# An antibody Fv against a Staphylococcus aureus tetratricopeptide repeat protein

The target was a tetratricopeptide repeat protein from Staphylococcus aureus, possibly a single domain of it. The binding site spanned several helices and the short loops between them, and the binder was an antibody Fv. All structures and outcomes here were predicted by computer, and none was tested in the laboratory.

Target sequence: NIYNKLIRDDMTSGNYDNAQNIVKQTINKNYADDQTYYLSGMIMATINSKSEGMTEWERGLRMFPKSGLLNFELAIANRSLNDDEKALKYVRKALNTDPKNTDYINLEKELTKSNESKNK

Starting design: VH: EVQLQQSGAELARPGASVKLSCKASGYTSTNAQRQWVKQRPGQGLEWIGAISPANGDTRYIQNFKGKATLTADKSSSTAYMQLSSLASEDSAVYYCARWEFTPRSLTKDYWGQGTSVTVSS VL: DIVMTQSPASLSMAIGEKVTIRCITSTDEALYVNWYQQKPGEPPKLLISEHNKRQPGVPSRFSSSGYGTDFVFTIENMLSEDVADYYCLQNYKLLFTFGGGTKLEIK

Predicted structure:
Amino acid sequence: NIYNKLIRDDMTSGNYDNAQNIVKQTINKNYADDQTYYLSGMIMATINSKSEGMTEWERGLRMFPKSGLLNFELAIANRSLNDDEKALKYVRKALNTDPKNTDYINLEKELTKSNESKNK
Amino acid sequence: EVQLQQSGAELARPGASVKLSCKASGYTSTNAQRQWVKQRPGQGLEWIGAISPANGDTRYIQNFKGKATLTADKSSSTAYMQLSSLASEDSAVYYCARWEFTPRSLTKDYWGQGTSVTVSS
Amino acid sequence: DIVMTQSPASLSMAIGEKVTIRCITSTDEALYVNWYQQKPGEPPKLLISEHNKRQPGVPSRFSSSGYGTDFVFTIENMLSEDVADYYCLQNYKLLFTFGGGTKLEIK
């Protein structure tokens, strides 16, 4: 996706404002994929807030519900808010898409261990 | 592959200035930011700041404002850092670096070999 | 400015042991922490980016985790080739801060 390359080039250059403009253009033209929403959420979390980044990743997930990438980012973000239950839900959705991904496997294991400790 | 070639070692007196360079080559965007990092002998890494060659925008951590000045020459793919009012604590190795995203969320990093600056009386 | 507190400052481990290094940031707005390895005379090398994304060639015994302000780097089954200095790196609104570093040695 050429638009994703342009967004990444702007992020590499530090031109986050222009990267956001390209994200908006890409979405408005209906060329966005799950990578586009991942990048958009990363930009927002970097220069705005983590909460705005999470909202953008959730918006992307409504369009691409099987995205392992978006589900995994939301798992990490929800864990950072101490919501291990939501985090576990998201990482399990990521595992449904890519069950051999070691990052997803490891996060699920860590979250399962944490939940057991908190529940009893 | 991206390569970052830094200028050679500098020996300077207290109060002087030095200007270090970092030339990028290989598969590179001429607009990629250059990061600068300081490491004193036996000490940890300190991020100094970054420059965007596309528009010359700079960012500095507070401790290096007034000490370091970043510039870039887009036509030669070279970034520069000038260190002013040199003192013994400025004796260090200075690295330039370039950091990138990839489509699958992997971040690539490229580092120069470092430039040694020695400030002696 | 953001403070990144890394511990321990030094660590002696036997071959096969688990290495644990922690970084604590002064802000809860950090997206991720990157982990770097540096061997003597060399520039730093990125090992793990973002939320546990290993760089090509990095063995699976290296991993990271963490949330909020607490981030952990782990080496399972330490090998002699793992002797190095290790650093975390945080991005907060396009300003970067390294942890103080951890010197890892063979016991």

Binder residues carry the prefix H: (heavy chain) or L: (light chain), and unprefixed residues belong to the target. Numbering is sequential along each chain. Each trial was compared with the baseline, the best design up to that point.

## The light-chain face

Trial 1 made the change L:H51F in CDR-L2, where the histidine rested against I76. Checked in silico, it looked like a wash. The phenylalanine kept I76 and reached R79 and L107, while H:F101 gained a backbone hydrogen bond to T12. The extra contact brought no predicted benefit, suggesting that a ring here contributed little. The histidine stayed.

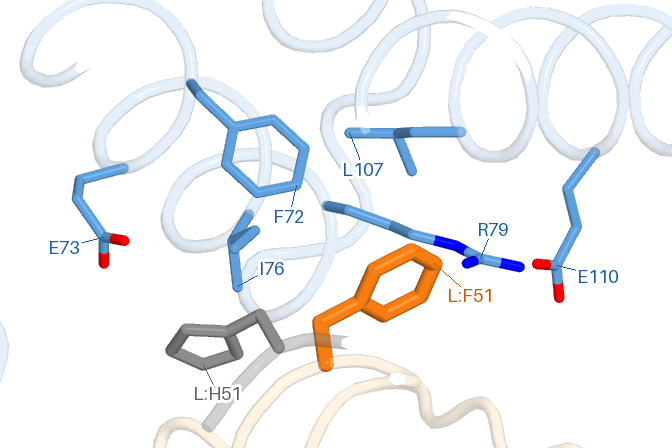
L:H51F near F72, I76, R79 and L107, with the old side chain in gray, the new one in orange and target residues in blue. In every panel, a dashed line is a polar contact in that particular model; some don't hold up in repeat predictions, and the text doesn't count them.

Trial 2 introduced L:L94P in CDR-L3, replacing a leucine that lay against Y16, T46 and I47. The variant's predicted affinity sank far below the baseline, and it was dropped. No reliable binding arrangement emerged. Proline has less reach than leucine and restricts the backbone, so it may have both uncovered this largely hydrophobic patch and distorted the loop.

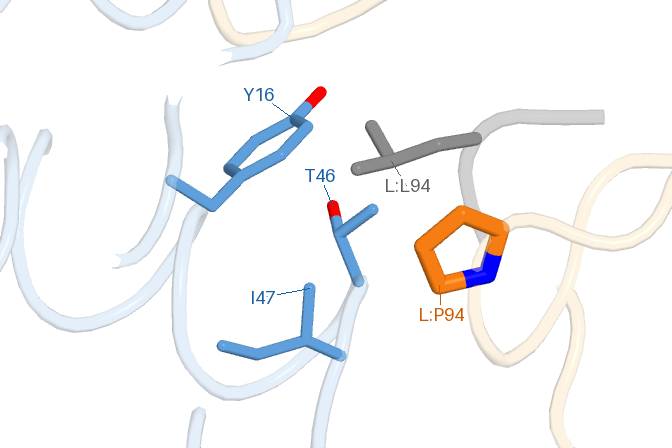
L:L94P with target residues Y16, T46 and I47.

Trial 3 tested L:L31R in CDR-L1, where the leucine only grazed A45 and W57. Introduced into the baseline, it produced no net change in modelled binding and was not kept. The arginine met M42 and formed a salt bridge with E73. The binder shifted, bringing H:R104 against M42 but taking L:H51 off I76, so gains and losses may have cancelled.

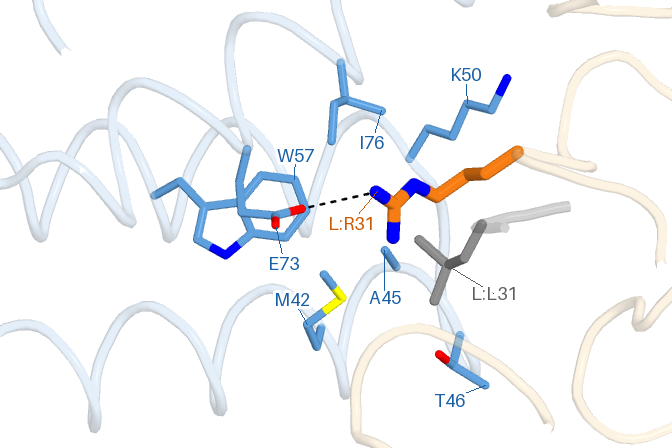
L:L31R among M42, A45, W57 and E73.

Trial 4 replaced the same lightly engaged leucine through L:L31N. The result was predicted to be a looser binder than the baseline. The asparagine made no lasting target contact, and the framework residue L:Y67 lost S80. The position seemed to need reach or nonpolar surface, which leucine and arginine offered and a short amide did not. Leucine was retained.

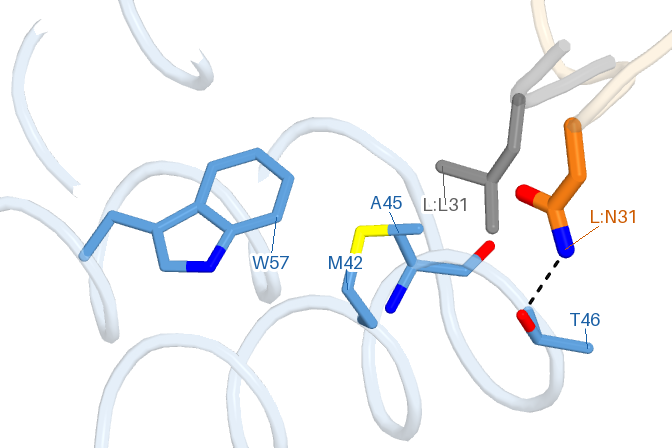
L:L31N beside M42, A45, T46 and W57.

Trial 5 made L:E29V, removing a CDR-L1 glutamate that hydrogen-bonded to the backbone of K50. Against the baseline, it likely lost on binding by a wide margin and was discarded. The variant could not be placed on the target with confidence. Valine's side chain cannot form hydrogen bonds, so an anchor for the loop may have been lost.

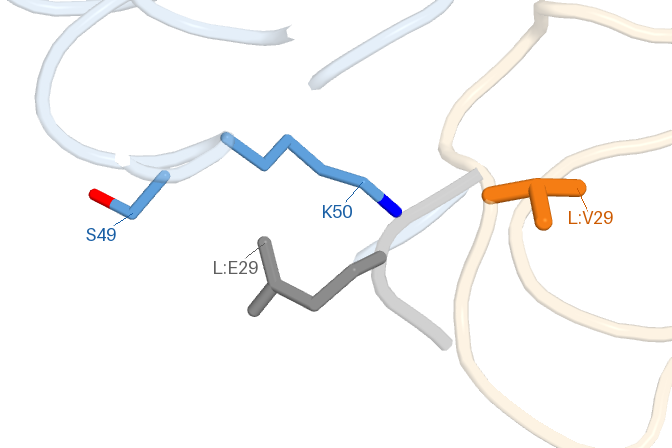
L:E29V near S49 and K50, with the variant laid onto the earlier design's pose.

Trial 6 tried L:A30S at the neighboring alanine, which just brushed K50. This binder was expected to hold the target about as avidly as the baseline. Serine made the same faint contact, and its hydroxyl apparently found no useful partner. Alanine remained.

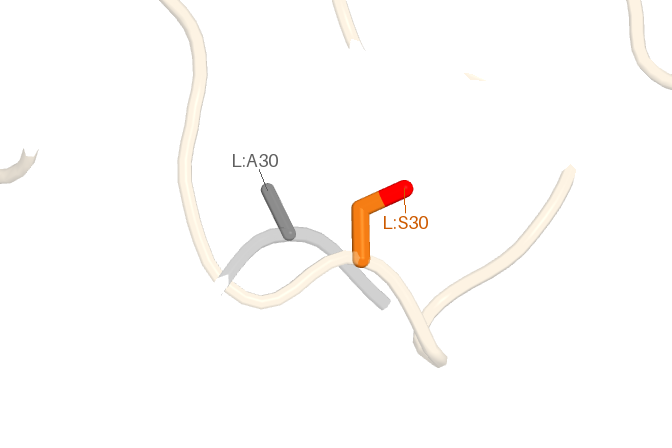
L:A30S, with no target residue close enough to be drawn.

## CDR-L3 at target T46

Trial 7 introduced L:N91T at an asparagine in marginal contact with T46. In silico, it looked like an upgrade and became the baseline. The threonine was just as marginal, but L:Y92 now lay against T46 and hydrogen-bonded to the backbone of N48. H:F101 gained its backbone bond to T12, while L:Y67 lost S80. The benefit was probably indirect, with the branched threonine setting the loop to present its neighbor better.

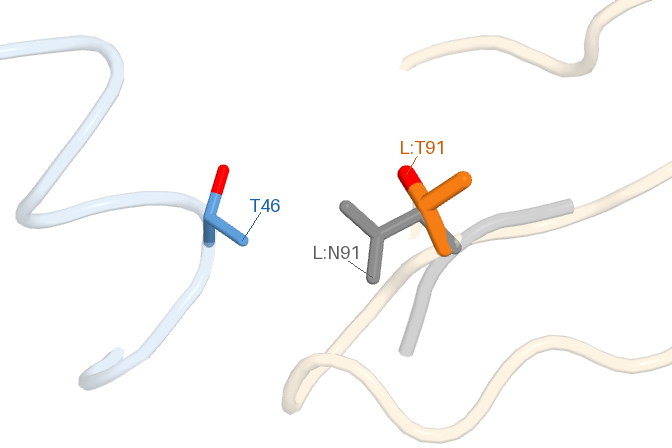
L:N91T next to T46.

Trial 8 made L:Y92L, replacing the tyrosine that touched T46 and bonded to N48. The variant's affinity probably fell below the baseline, so tyrosine stayed. Leucine kept T46 but lost the hydrogen bond. L:H51 also left F72 and L:K93 lost its packing against I47, although L:Y67 regained S80. Hydrophobic bulk alone seemed insufficient where tyrosine also supplied a polar link.

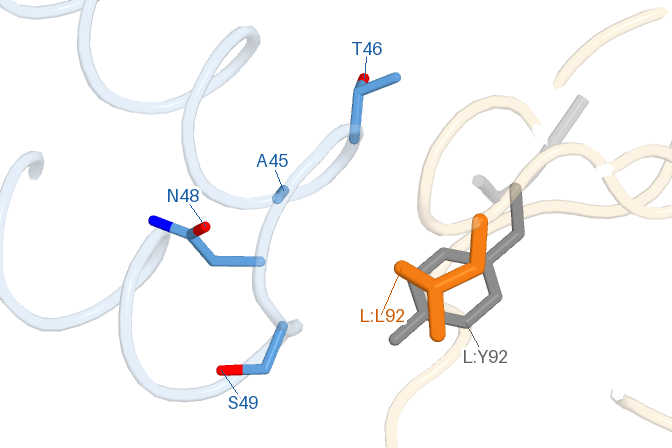
L:Y92L with A45, T46, N48 and S49.

## The heavy chain and CDR-L2

Trial 9 tested H:Q33M in CDR-H1. The glutamine shared a backbone-to-backbone hydrogen bond with T12 and sat against S13 and G14. The change produced a predicted gain in binding and was carried forward. Methionine kept the same contacts, while L:Y67 picked up N82, L:Y92 settled against N48 and L:H51 lost F72. The local contacts did not explain the gain, though methionine may have been cheaper to bury than a polar amide.

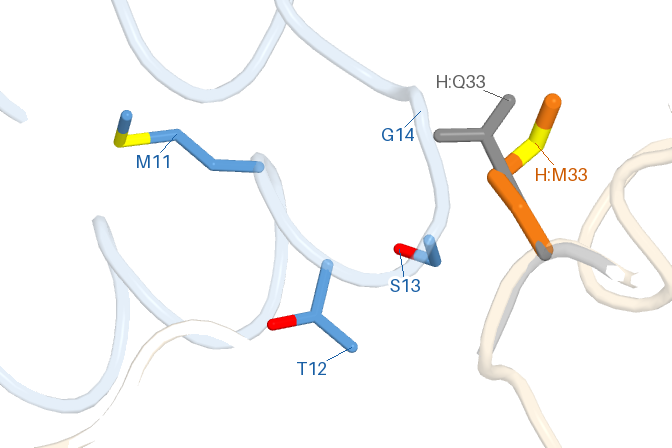
H:Q33M against M11, T12, S13 and G14.

Trial 10 combined H:W99Y in CDR-H3 with L:N52V in CDR-L2. The tryptophan had only skimmed T12, and the asparagine had only skimmed D103. The pair gave a tighter predicted binder than the baseline, and both changes were adopted. H:Y99 remained peripheral, whereas L:V52 nestled against F72 and I76, and L:K53 also reached F72. H:M33 lost G14, L:L31 lost A77 and L:E50 lost a hydrogen bond to Y38. Valine plausibly suited the hydrophobic helix surface, but neither change was tested alone, so neither could be credited.

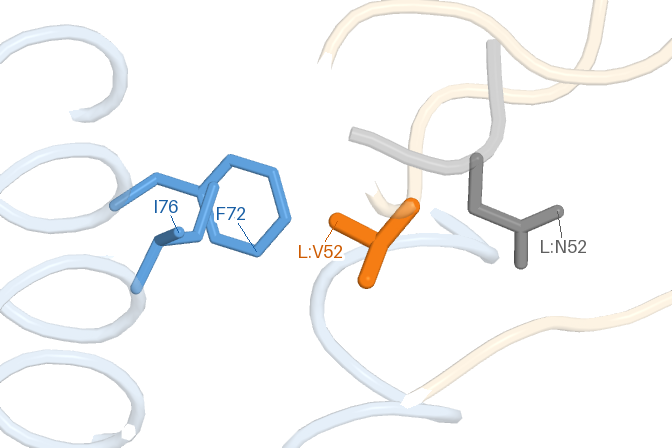
L:N52V beside F72 and I76.

Trial 11 made L:H51T, with the histidine still resting on I76. Against the baseline, it likely won on binding and was kept. The threonine had no persistent target contact, but L:L31 regained A77, while L:Y67 lost N82. With L:V52 covering I76, a smaller residue may have let the surrounding loops sit better. That reading also fitted the earlier tie with phenylalanine.

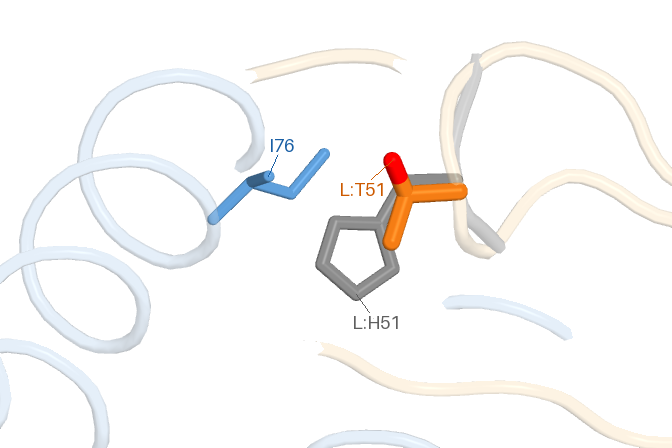
L:H51T near I76.

## Backbone contacts across the site

Trial 12 introduced L:K93R in CDR-L3. The lysine shared a backbone-to-backbone hydrogen bond with T46, and both bonded to the backbone of I47 and leaned on that residue. The variant was expected to bind about as avidly as the baseline and was not adopted. Arginine kept only the T46 bond, suggesting that this link mattered more than the I47 contacts.

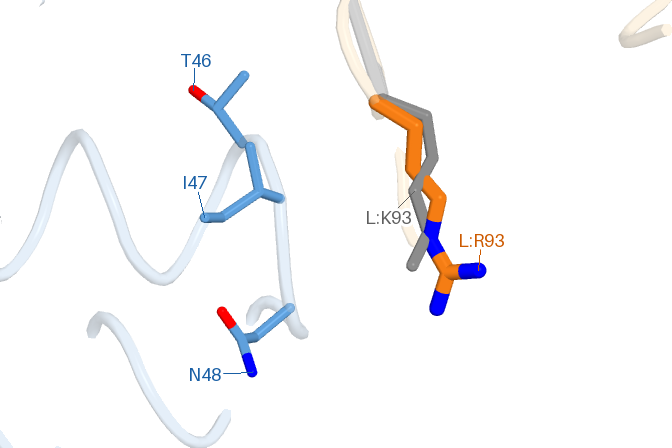
L:K93R with T46, I47 and N48.

Trial 13 paired H:A32G in CDR-H1 with L:R54K in CDR-L2. The alanine lightly touched T12 and S13, and the arginine's backbone hydrogen-bonded to D103. In silico, the pair looked like a wash, and neither was kept. Both positions preserved their contacts, and H:M33 regained G14. Neither original side chain appeared to be doing much at the interface.

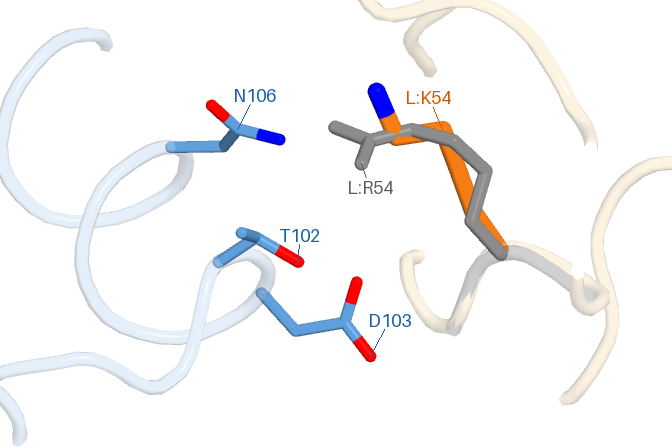
L:R54K near T102, D103 and N106.

Trial 14 tested H:F101Y in CDR-H3. The phenylalanine sat among R8, M11, T12 and M42, with a backbone hydrogen bond to T12. The variant's affinity probably stayed level with the baseline, so phenylalanine remained. Tyrosine kept those contacts and added a hydrogen bond to Y16. Elsewhere, H:M33 touched G14 and L:R54 formed a salt bridge with D103. The shared ring likely did the work, with the new bond perhaps only repaying the cost of taking the hydroxyl out of water.

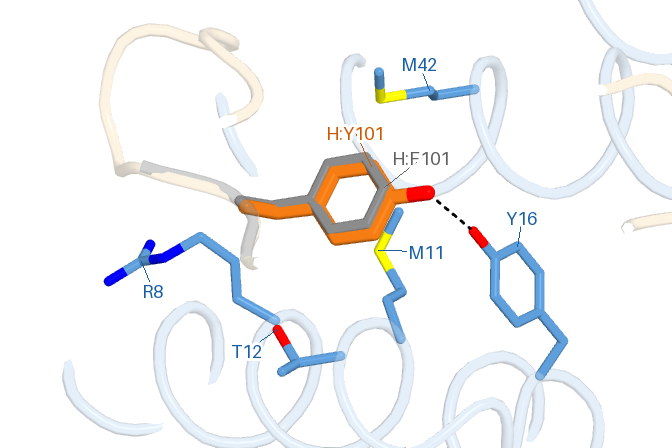
H:F101Y among R8, M11, T12, Y16 and M42.

Trial 15 combined H:S105R in CDR-H3 with L:K93W. The serine lay against Y38 and bonded to it through its backbone, while the lysine held T46 and I47. Together, the changes produced a large predicted loss in binding and were rejected. H:R105 made no stable contact, and H:P103 lost its backbone bond to Q35. L:W93 touched I47 and N48 but lacked the lysine's hydrogen bonds, including the T46 link that arginine had preserved. Added bulk may have displaced both loops, though the blame could not be divided.

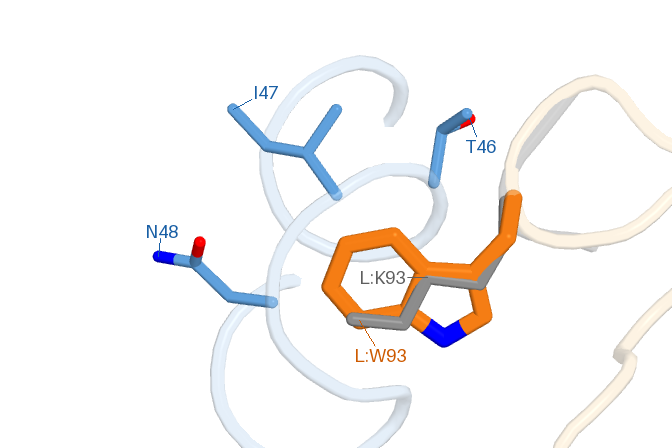
L:K93W with T46, I47 and N48.

Trial 16 made H:P103D, replacing a CDR-H3 proline that rested on R8 and bonded to Q35 through its backbone. The result was modelled as about as tight a binder as the baseline, and proline stayed. Aspartate kept the Q35 bond but lost R8, forming no salt bridge with it. L:R54 paired with target D103 and L:S65 bonded to E110, which may have offset the lost packing.

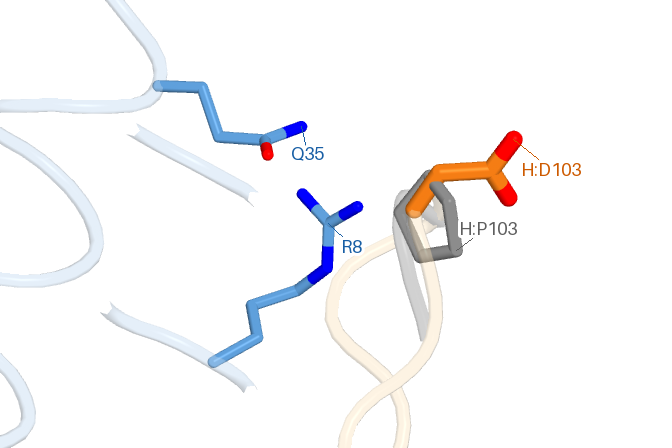
H:P103D near R8 and Q35.

Trial 17 tried L:R54G at the arginine whose backbone bonded to D103. Against the baseline, it likely tied on binding and was not kept. Glycine preserved the bond, and L:Y67 regained N82. As with lysine here, the contact appeared to need only the backbone.

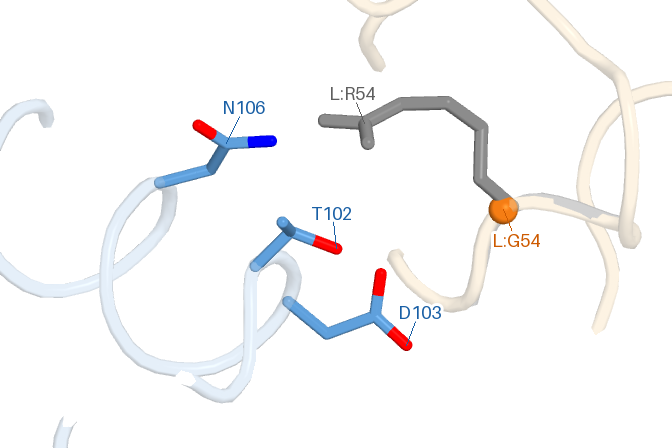
L:R54G near T102, D103 and N106.

## What the target wants from a binder

The best design came from trial 11 and carried H:Q33M, H:W99Y, L:H51T, L:N52V and L:N91T. It was predicted to bind far better than the start, with a confidently modelled interface.

Final design: VH: EVQLQQSGAELARPGASVKLSCKASGYTSTNAMRQWVKQRPGQGLEWIGAISPANGDTRYIQNFKGKATLTADKSSSTAYMQLSSLASEDSAVYYCARYEFTPRSLTKDYWGQGTSVTVSS VL: DIVMTQSPASLSMAIGEKVTIRCITSTDEALYVNWYQQKPGEPPKLLISETVKRQPGVPSRFSSSGYGTDFVFTIENMLSEDVADYYCLQTYKLLFTFGGGTKLEIK

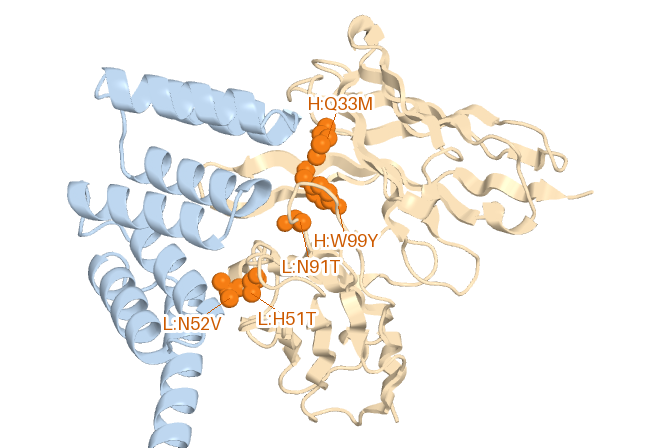
The whole final complex, with the target in pale blue, the binder in pale orange and side chains that differ from the start as orange spheres.

The predictions favored nonpolar side chains at several patches: leucine at L:94 against Y16, T46 and I47, an aromatic ring at H:101 among R8, M11, T12 and M42, and methionine at H:33 over S13. Leucine at L:31 lay by W57 and A77, where arginine was tolerated and asparagine was not. Valine at L:52 covered F72 and I76, though it was tested only alongside H:W99Y. Threonine was favored at L:51 and L:91, apparently for its effect on neighbors.

The predictions also favored keeping the polar links to the target's backbone, from glutamate at L:29 to K50 and from tyrosine at L:92 to N48. The binder's own backbone held T12, Q35, Y38, T46 and D103, and side chains at L:54, H:103 and L:93 could vary as long as those bonds survived. The changes to avoid were proline at L:94, valine at L:29, leucine at L:92, asparagine at L:31, and arginine at H:105 together with tryptophan at L:93. Extra contacts alone did not reliably improve predicted binding.